# Substitutions in an antibody Fv against a Chloroflexota cupin

The target was a Cupin 2 conserved barrel domain protein from Chloroflexota.

Target sequence (residues named without a prefix): MTEPQQERWFEVAPGIRRRTIAVTGRMQQILVELDQGARLPEHRHPHEQITHLISGRLRFFIEGKVREVKPGDTVALPGNMPHGVEALEASLAIDTFSPPREDMLAQDAAP

Starting Fv (heavy chain H: and light chain L:, each numbered sequentially): VH: QVQLQQWGAGLLKPSETLSLTCAVYGGSFKGNNWSWIRQPPGKGLEWIGEIQDDGRTNYNPSLKSRVTMSVDTSKNQFSLKVSSVTAADTAVYFCARTDVDFGFAEVWGKGTTVTVSS VL: QSVLTQPPSASGTPGQRVSISCSGSSSNIGLQFVWWYQQLPGTAPKLLIFNDDKRPSGVPDRFSGSKSGTSASLAISGLRSEDEADYYCAAWDVSLDANVFGTGTKVTVL

The two are predicted to dock like this:
Amino acid sequence: MTEPQQERWFEVAPGIRRRTIAVTGRMQQILVELDQGARLPEHRHPHEQITHLISGRLRFFIEGKVREVKPGDTVALPGNMPHGVEALEASLAIDTFSPPREDMLAQDAAP
Amino acid sequence: QVQLQQWGAGLLKPSETLSLTCAVYGGSFKGNNWSWIRQPPGKGLEWIGEIQDDGRTNYNPSLKSRVTMSVDTSKNQFSLKVSSVTAADTAVYFCARTDVDFGFAEVWGKGTTVTVSS
Amino acid sequence: QSVLTQPPSASGTPGQRVSISCSGSSSNIGLQFVWWYQQLPGTAPKLLIFNDDKRPSGVPDRFSGSKSGTSASLAISGLRSEDEADYYCAAWDVSLDANVFGTGTKVTVL
């Protein structure tokens, strides 16, 4: 199901932006664009997250361990798993959350 | 726009339990993180801890043994208890909405002055 | 010892630039975003800078944040009398698993 709406990108961190592309009752997908060298520090949230890399190259930090991610790779993160990411190249990824990130949905809905 | 209103007993005797409540208006309680920060008279800010809307907590290690936080999602409220208070717990106590990922305080309550008598 | 250290005071005349330093470590500023709070006398703190250098809506662009290594800085350009307040840096500390605040800087407008 596709509805017309304004494409809105929101800055997540310096050089990193996201846009919600789909929401259901239990899931949300966003696109994430990362500039080369952009970093998102270690954080955690209760939402389960699956990240699929479309293009570029990412370095994930998961519970203090490093994992390099190439296009076609998928990273699965249980709820509250500490993780951070660095873009080794300009990158495009899809993040899927369950449940939806209500903080992002509220941001999406704001004028 | 989100508003935080806080209340609780402002005058305590040593050894009593401090109990404060913060109510959330004008925004979603679900899907957000909530925190308490305090400021002793004439001093700086001290983070007490945070609670997720599902009840999960993370407390300042220096206070952890005496602090309990809770949520009441049916009332859009979250609460702080500090047991065994002393004069050192005299402070203005603030509730706040904090960022889901990084924990910075986005919206602050107006503060509740708590005085522990000598 | 405080985890994040700031000078206790700073001052300037109207129109001047004032800078406030925040000194931390690799477990906080070096690995995590820095936030800045403004506290006007008798009021609750207000978020002034988040994610190192970003301003929330409504914060004038004469306030700016920066970070280098394990230190951060808040600059106030075009100083005004209404900027007289206490300023606190903050960051998450991964070793403590806790949010930490700086020692605070009182800015006086002369």

All structures and outcomes described here were computed by a model, and none was measured in an experiment.

## Step 1: L:glutamine 32 to aspartate

Predicted binding was sharply reduced by this CDR-L1 substitution. L:Gln32 had formed a hydrogen bond to the backbone of Glu42, whereas the aspartate variant could not be placed reliably on the target. Aspartate is shorter, cannot donate a side-chain hydrogen bond and would bring negative charge near a glutamate, any of which may have mattered. Glutamine stayed.

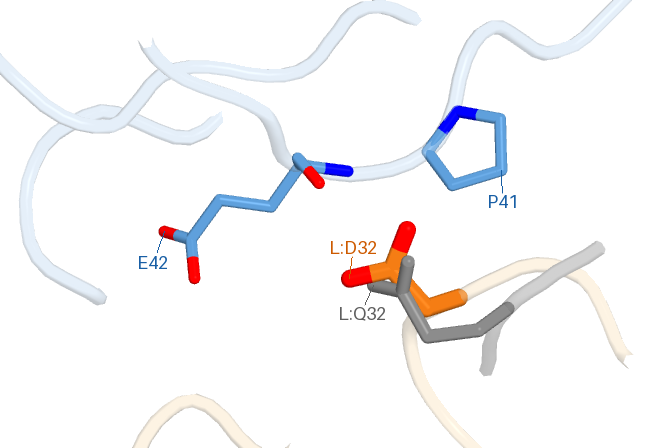
L:glutamine 32 to aspartate beside Pro41 and Glu42, with the old side chain gray, the new one orange and target residues blue. Throughout, dashed lines are the polar contacts of just the one model drawn; a bond that most other predictions lack is treated as absent in the text.

## Step 2: L:valine 94 to arginine

Arginine at this CDR-L3 position left predicted binding essentially unchanged. L:Val94 had only grazed Glu42, while L:Arg94 lay against it and formed a salt bridge. The cost of desolvating and ordering a long, charged side chain may have cancelled the attraction, and the substitution was not kept.

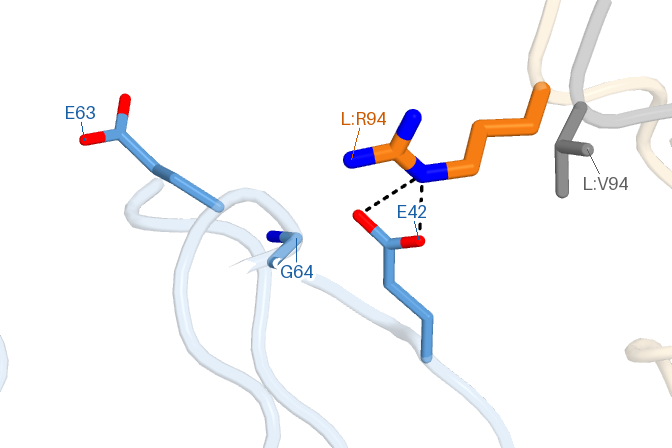
L:valine 94 to arginine, with target Glu42, Glu63 and Gly64.

## Step 3: L:aspartate 53 to valine

This CDR-L2 substitution was predicted to be helpful and entered the parent sequence, the best design so far. L:Asp53 had made no lasting target contact, and valine just reached Pro14. With so little new contact, the benefit may have come from removing a charge near the nonpolar proline ring. Elsewhere, H:Arg56 came close to the similarly charged Arg44.

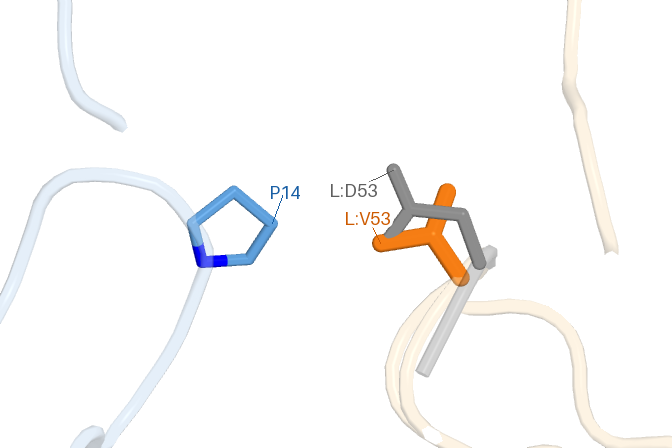
L:aspartate 53 to valine, near target Pro14.

## Step 4: H:asparagine 32 to phenylalanine

The variant with phenylalanine in CDR-H1 was expected to be a stronger binder, and it became the parent sequence. H:Asn32 had brushed Asp103, whereas the larger ring rested against both Glu102 and Asp103. Broader coverage of this helical stretch plausibly helped, even though H:Asp99 now sat near the negative charge of Asp103.

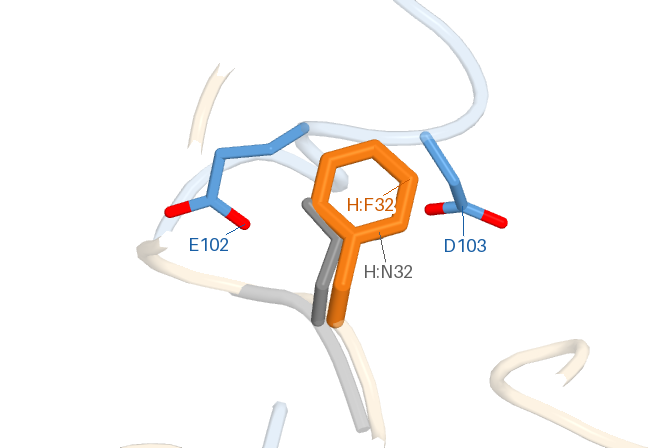
H:asparagine 32 to phenylalanine, with target Glu102 and Asp103.

## Step 5: H:glutamine 52 to leucine

Leucine in CDR-H2 was predicted to be very harmful and was dropped. In the parent sequence, H:Gln52 lay against Pro46 and hydrogen-bonded to Asn80. Leucine lost both interactions, retaining only a faint contact with Asn80. The site apparently suited the reach and polar tip of glutamine better than a branched hydrocarbon.

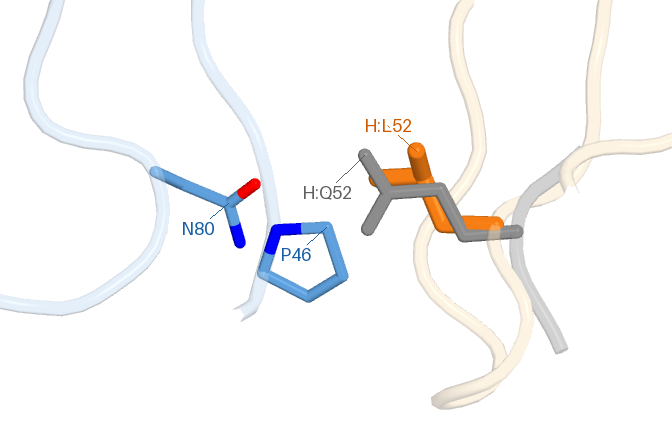
H:glutamine 52 to leucine, with target Pro46 and Asn80.

## Step 6: H:lysine 30 to arginine

Predicted binding was about the same after this CDR-H1 exchange, so lysine remained. Arginine turned a marginal contact with Glu102 into close packing and a salt bridge. However, H:Phe32 lost its contact with Glu102, as did H:Val100 with Asp103, suggesting that gains and losses balanced.

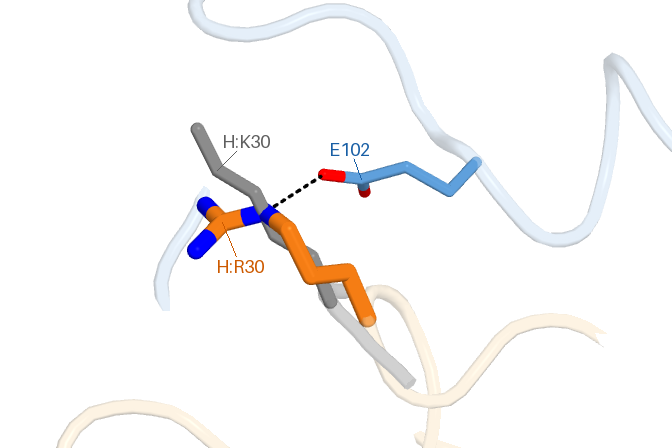
H:lysine 30 to arginine, beside target Glu102.

## Step 7: L:valine 94 to threonine

This substitution was predicted to be harmless, but offered no gain and was not kept. Threonine gave up valine's slight contact with Glu42, and H:Asp99 was no longer close to Asp103. With nonpolar, polar and charged residues all faring alike, this CDR-L3 position seemed to contribute little.

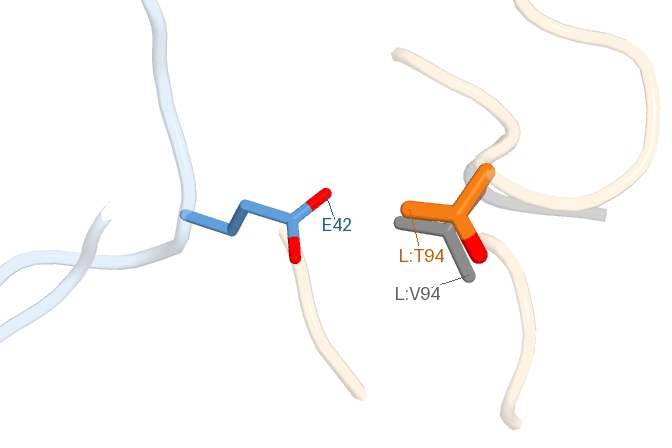
L:valine 94 to threonine, near target Glu42.

## Step 8: L:valine 53 to methionine

Methionine left predicted binding unchanged, and valine stayed. Despite its length, L:Met53 only skimmed Pro14, as valine had. This fitted the idea that an uncharged, nonpolar side chain mattered more here than a particular shape.

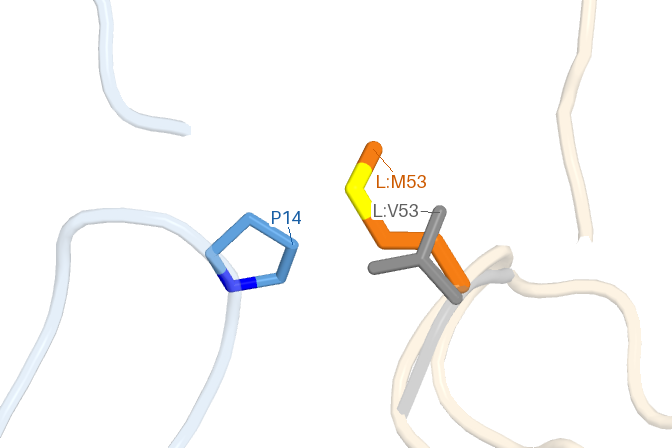
L:valine 53 to methionine, near target Pro14.

## Step 9: H:arginine 56 to serine

Shortening this CDR-H2 side chain was predicted to be harmless, though the change was not adopted. H:Arg56 had leaned on Asn80, while serine made no consistent contact, and H:Asp99 again lost its proximity to Asp103. The arginine's contact appeared to be dispensable.

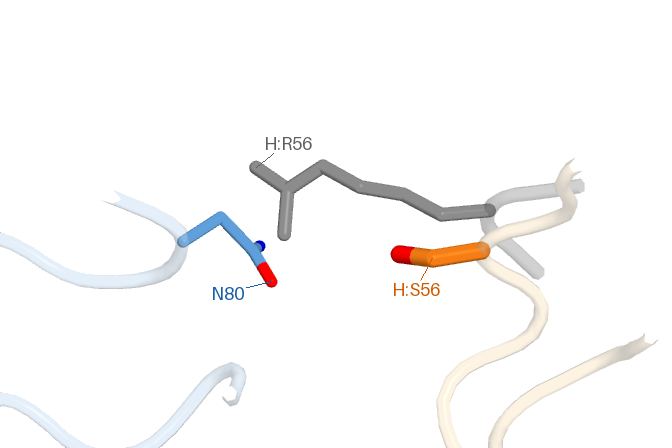
H:arginine 56 to serine, with target Asn80.

## Step 10: L:asparagine 51 to tyrosine

With tyrosine in CDR-L2, the Fv was expected to bind about as well as before. L:Tyr51 preserved asparagine's hydrogen bond to the Val12 backbone and added packing along Val12, Ala13 and Pro14, while H:Asp99 was no longer near Asp103. The contacts did not explain why this brought no benefit. Asparagine was retained.

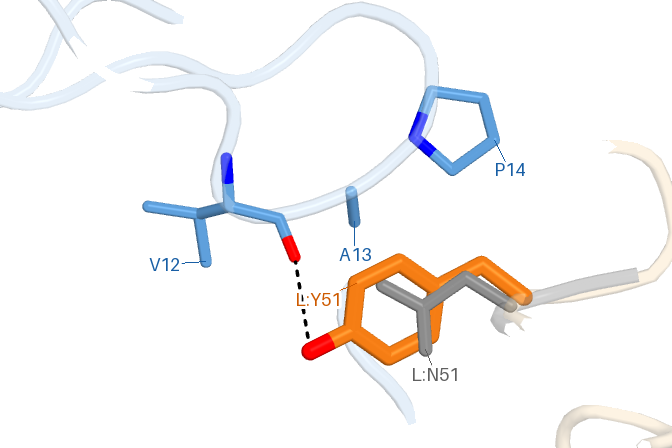
L:asparagine 51 to tyrosine, with target Val12, Ala13 and Pro14.

## Step 11: L:lysine 54 to methionine

Predicted binding was improved, and this CDR-L2 substitution joined the parent sequence. L:Lys54 had rested on Glu11 and formed a salt bridge with it. Methionine gave up the charge pair but lay along Glu11, Val12 and Ala13, and neighbouring L:Val53 settled against Pro14. A wider nonpolar fit to this strand was probably worth more than the salt bridge.

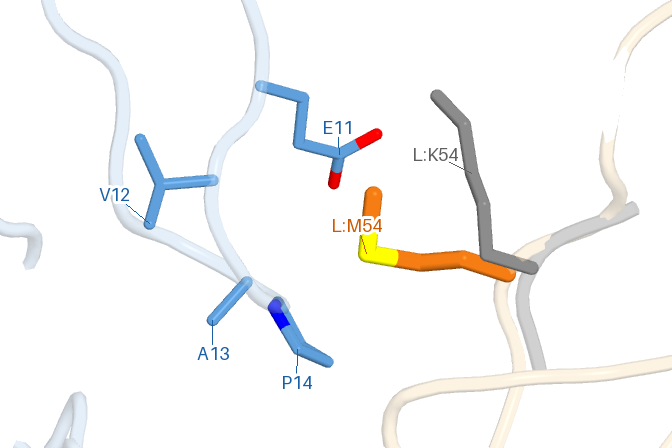
L:lysine 54 to methionine, with target Glu11, Val12, Ala13 and Pro14.

## Step 12: L:phenylalanine 33 to methionine

This CDR-L1 variant was expected to be a weaker binder and was set aside. The ring of L:Phe33 had spanned two target segments, touching Ala13 and Pro14 on one and Leu40 and Pro41 on the other. Methionine kept only Pro41, suggesting that a slender, flexible chain could not cover this hydrophobic patch as a broad ring did.

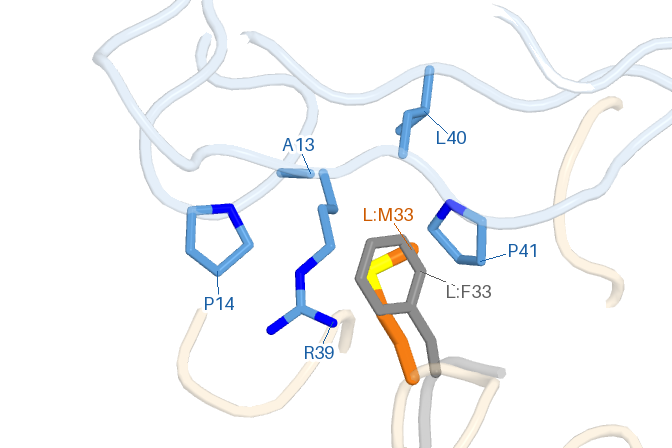
L:phenylalanine 33 to methionine, with target Ala13, Pro14, Arg39, Leu40 and Pro41.

## Step 13: L:aspartate 97 to tyrosine

Tyrosine in CDR-L3 left predicted binding unchanged and was not carried forward. L:Asp97 had formed a salt bridge with Arg44 in the starting design, but had no stable contact in the current parent sequence. L:Tyr97 hydrogen-bonded to that same arginine, apparently to little effect.

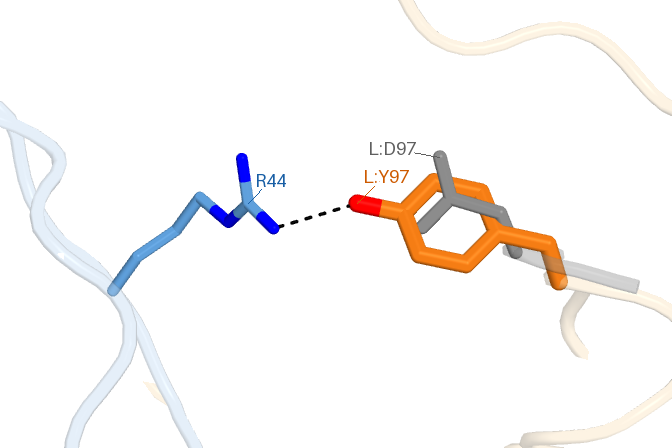
L:aspartate 97 to tyrosine, beside target Arg44.

## Step 14: H:phenylalanine 32 to asparagine

Reversing step 4 was predicted to be harmless, though with no gain the phenylalanine stayed. By now the ring lay against Asp103 alone. Asparagine scarcely reached that residue, but H:Val100 gained contact with Arg101, which may have compensated. The ring's earlier advantage thus seemed to depend on the rest of the interface.

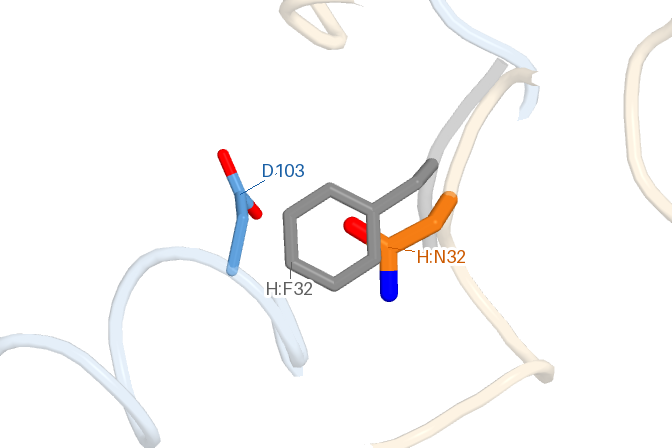
H:phenylalanine 32 to asparagine, near target Asp103.

## Step 15: H:aspartate 101 to tyrosine

This CDR-H3 substitution greatly reduced predicted binding and was discarded. H:Asp101 had sat against His43 and formed a salt bridge with Arg101. Tyrosine contacted His43, His45 and Arg101 and hydrogen-bonded to the arginine, but the Fv shifted and H:Gln52 lost Pro46. The extra contacts probably could not repay the lost charge pair and disturbed fit.

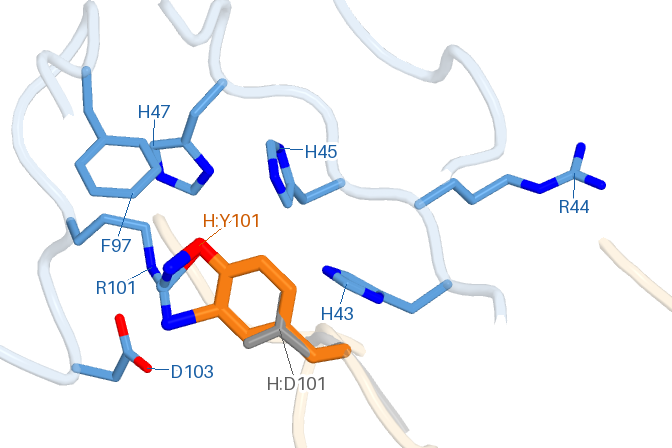
H:aspartate 101 to tyrosine, among target residues including His43, His45, Arg101 and Asp103.

## Step 16: H:arginine 56 to asparagine

Predicted binding was unchanged with asparagine, so arginine remained. The substitution removed a positive charge near Arg44 but weakened the contact with Asn80. These effects may have cancelled or, given the similar result with serine, both may have been small.

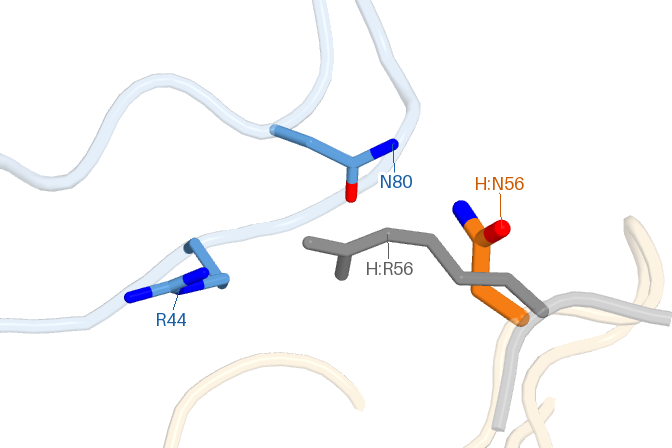
H:arginine 56 to asparagine, with target Arg44 and Asn80.

## Step 17: H:aspartate 101 to phenylalanine

The phenylalanine variant was expected to be a much weaker binder, and aspartate stayed. Like tyrosine, the ring met His43, His45 and Arg101, while the salt bridge and the contact between H:Gln52 and Pro46 disappeared. Both replacements added bulk and removed charge, so the two possible causes could not be separated.

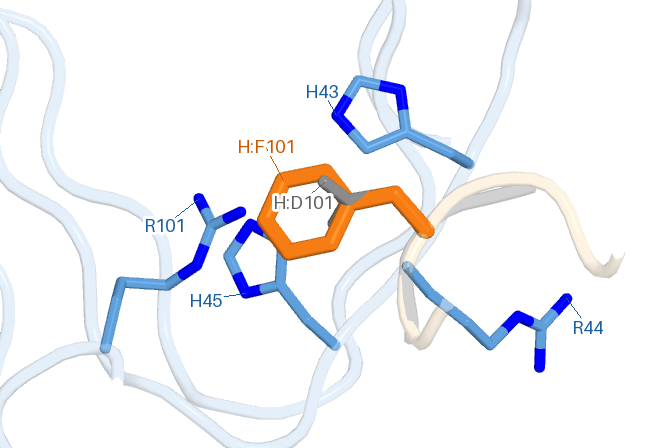
H:aspartate 101 to phenylalanine, with target His43, Arg44, His45 and Arg101.

## Step 18: L:leucine 31 to phenylalanine

This CDR-L1 substitution was predicted to be neutral and was not kept. Both side chains made only glancing contact with Arg39 and Pro41, so the position probably lay too far out for a ring to help.

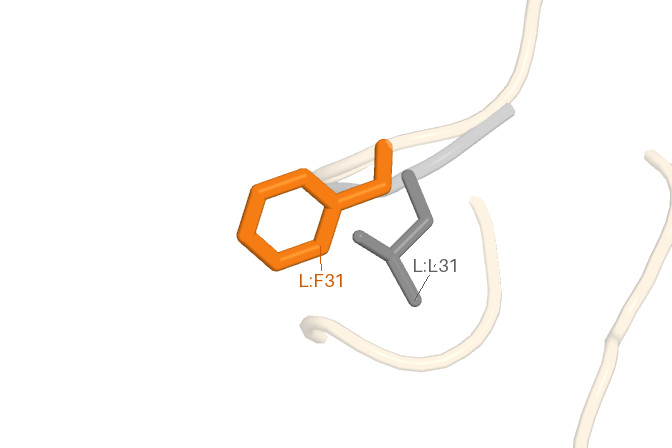
L:leucine 31 to phenylalanine, with no target residue near enough to be drawn.

## The best design and what the predictions favored

The best design carried three substitutions: L:aspartate 53 to valine, H:asparagine 32 to phenylalanine and L:lysine 54 to methionine. Its predicted binding was greatly improved over the start, and its interface was modelled with confidence.

Final sequence: VH: QVQLQQWGAGLLKPSETLSLTCAVYGGSFKGFNWSWIRQPPGKGLEWIGEIQDDGRTNYNPSLKSRVTMSVDTSKNQFSLKVSSVTAADTAVYFCARTDVDFGFAEVWGKGTTVTVSS VL: QSVLTQPPSASGTPGQRVSISCSGSSSNIGLQFVWWYQQLPGTAPKLLIFNDVMRPSGVPDRFSGSKSGTSASLAISGLRSEDEADYYCAAWDVSLDANVFGTGTKVTVL

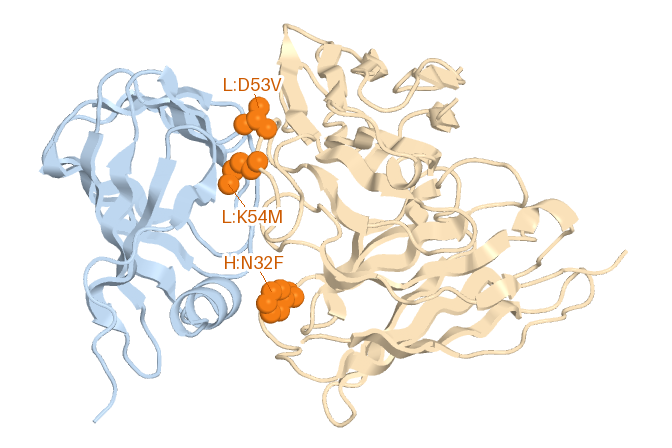
The final complex, with the target pale blue, the binder pale orange and side chains that differ from the start as orange spheres.

The predictions depended most on three polar residues: L:Gln32 at the Glu42 backbone, H:Gln52 against Pro46, and the small, acidic H:Asp101 paired with Arg101. They also favored an aromatic ring at L:Phe33, spanning Ala13, Pro14, Leu40 and Pro41. H:Phe102 covered Leu40, Pro41 and His43, but was never varied.

Beside the stretch from Glu11 to Pro14, nonpolar side chains were preferred over the original charged ones: valine or methionine at L:53 and methionine at L:54. Phenylalanine at H:32 helped in one setting and was dispensable in another.

The predictions argued against aromatic residues at H:101, leucine at H:52, aspartate at L:32 and methionine at L:33. New salt bridges from H:30 or L:94 made no clear difference. Overall, they favored keeping the polar anchors and the L:Phe33 ring intact while extending nonpolar contact through CDR-L2.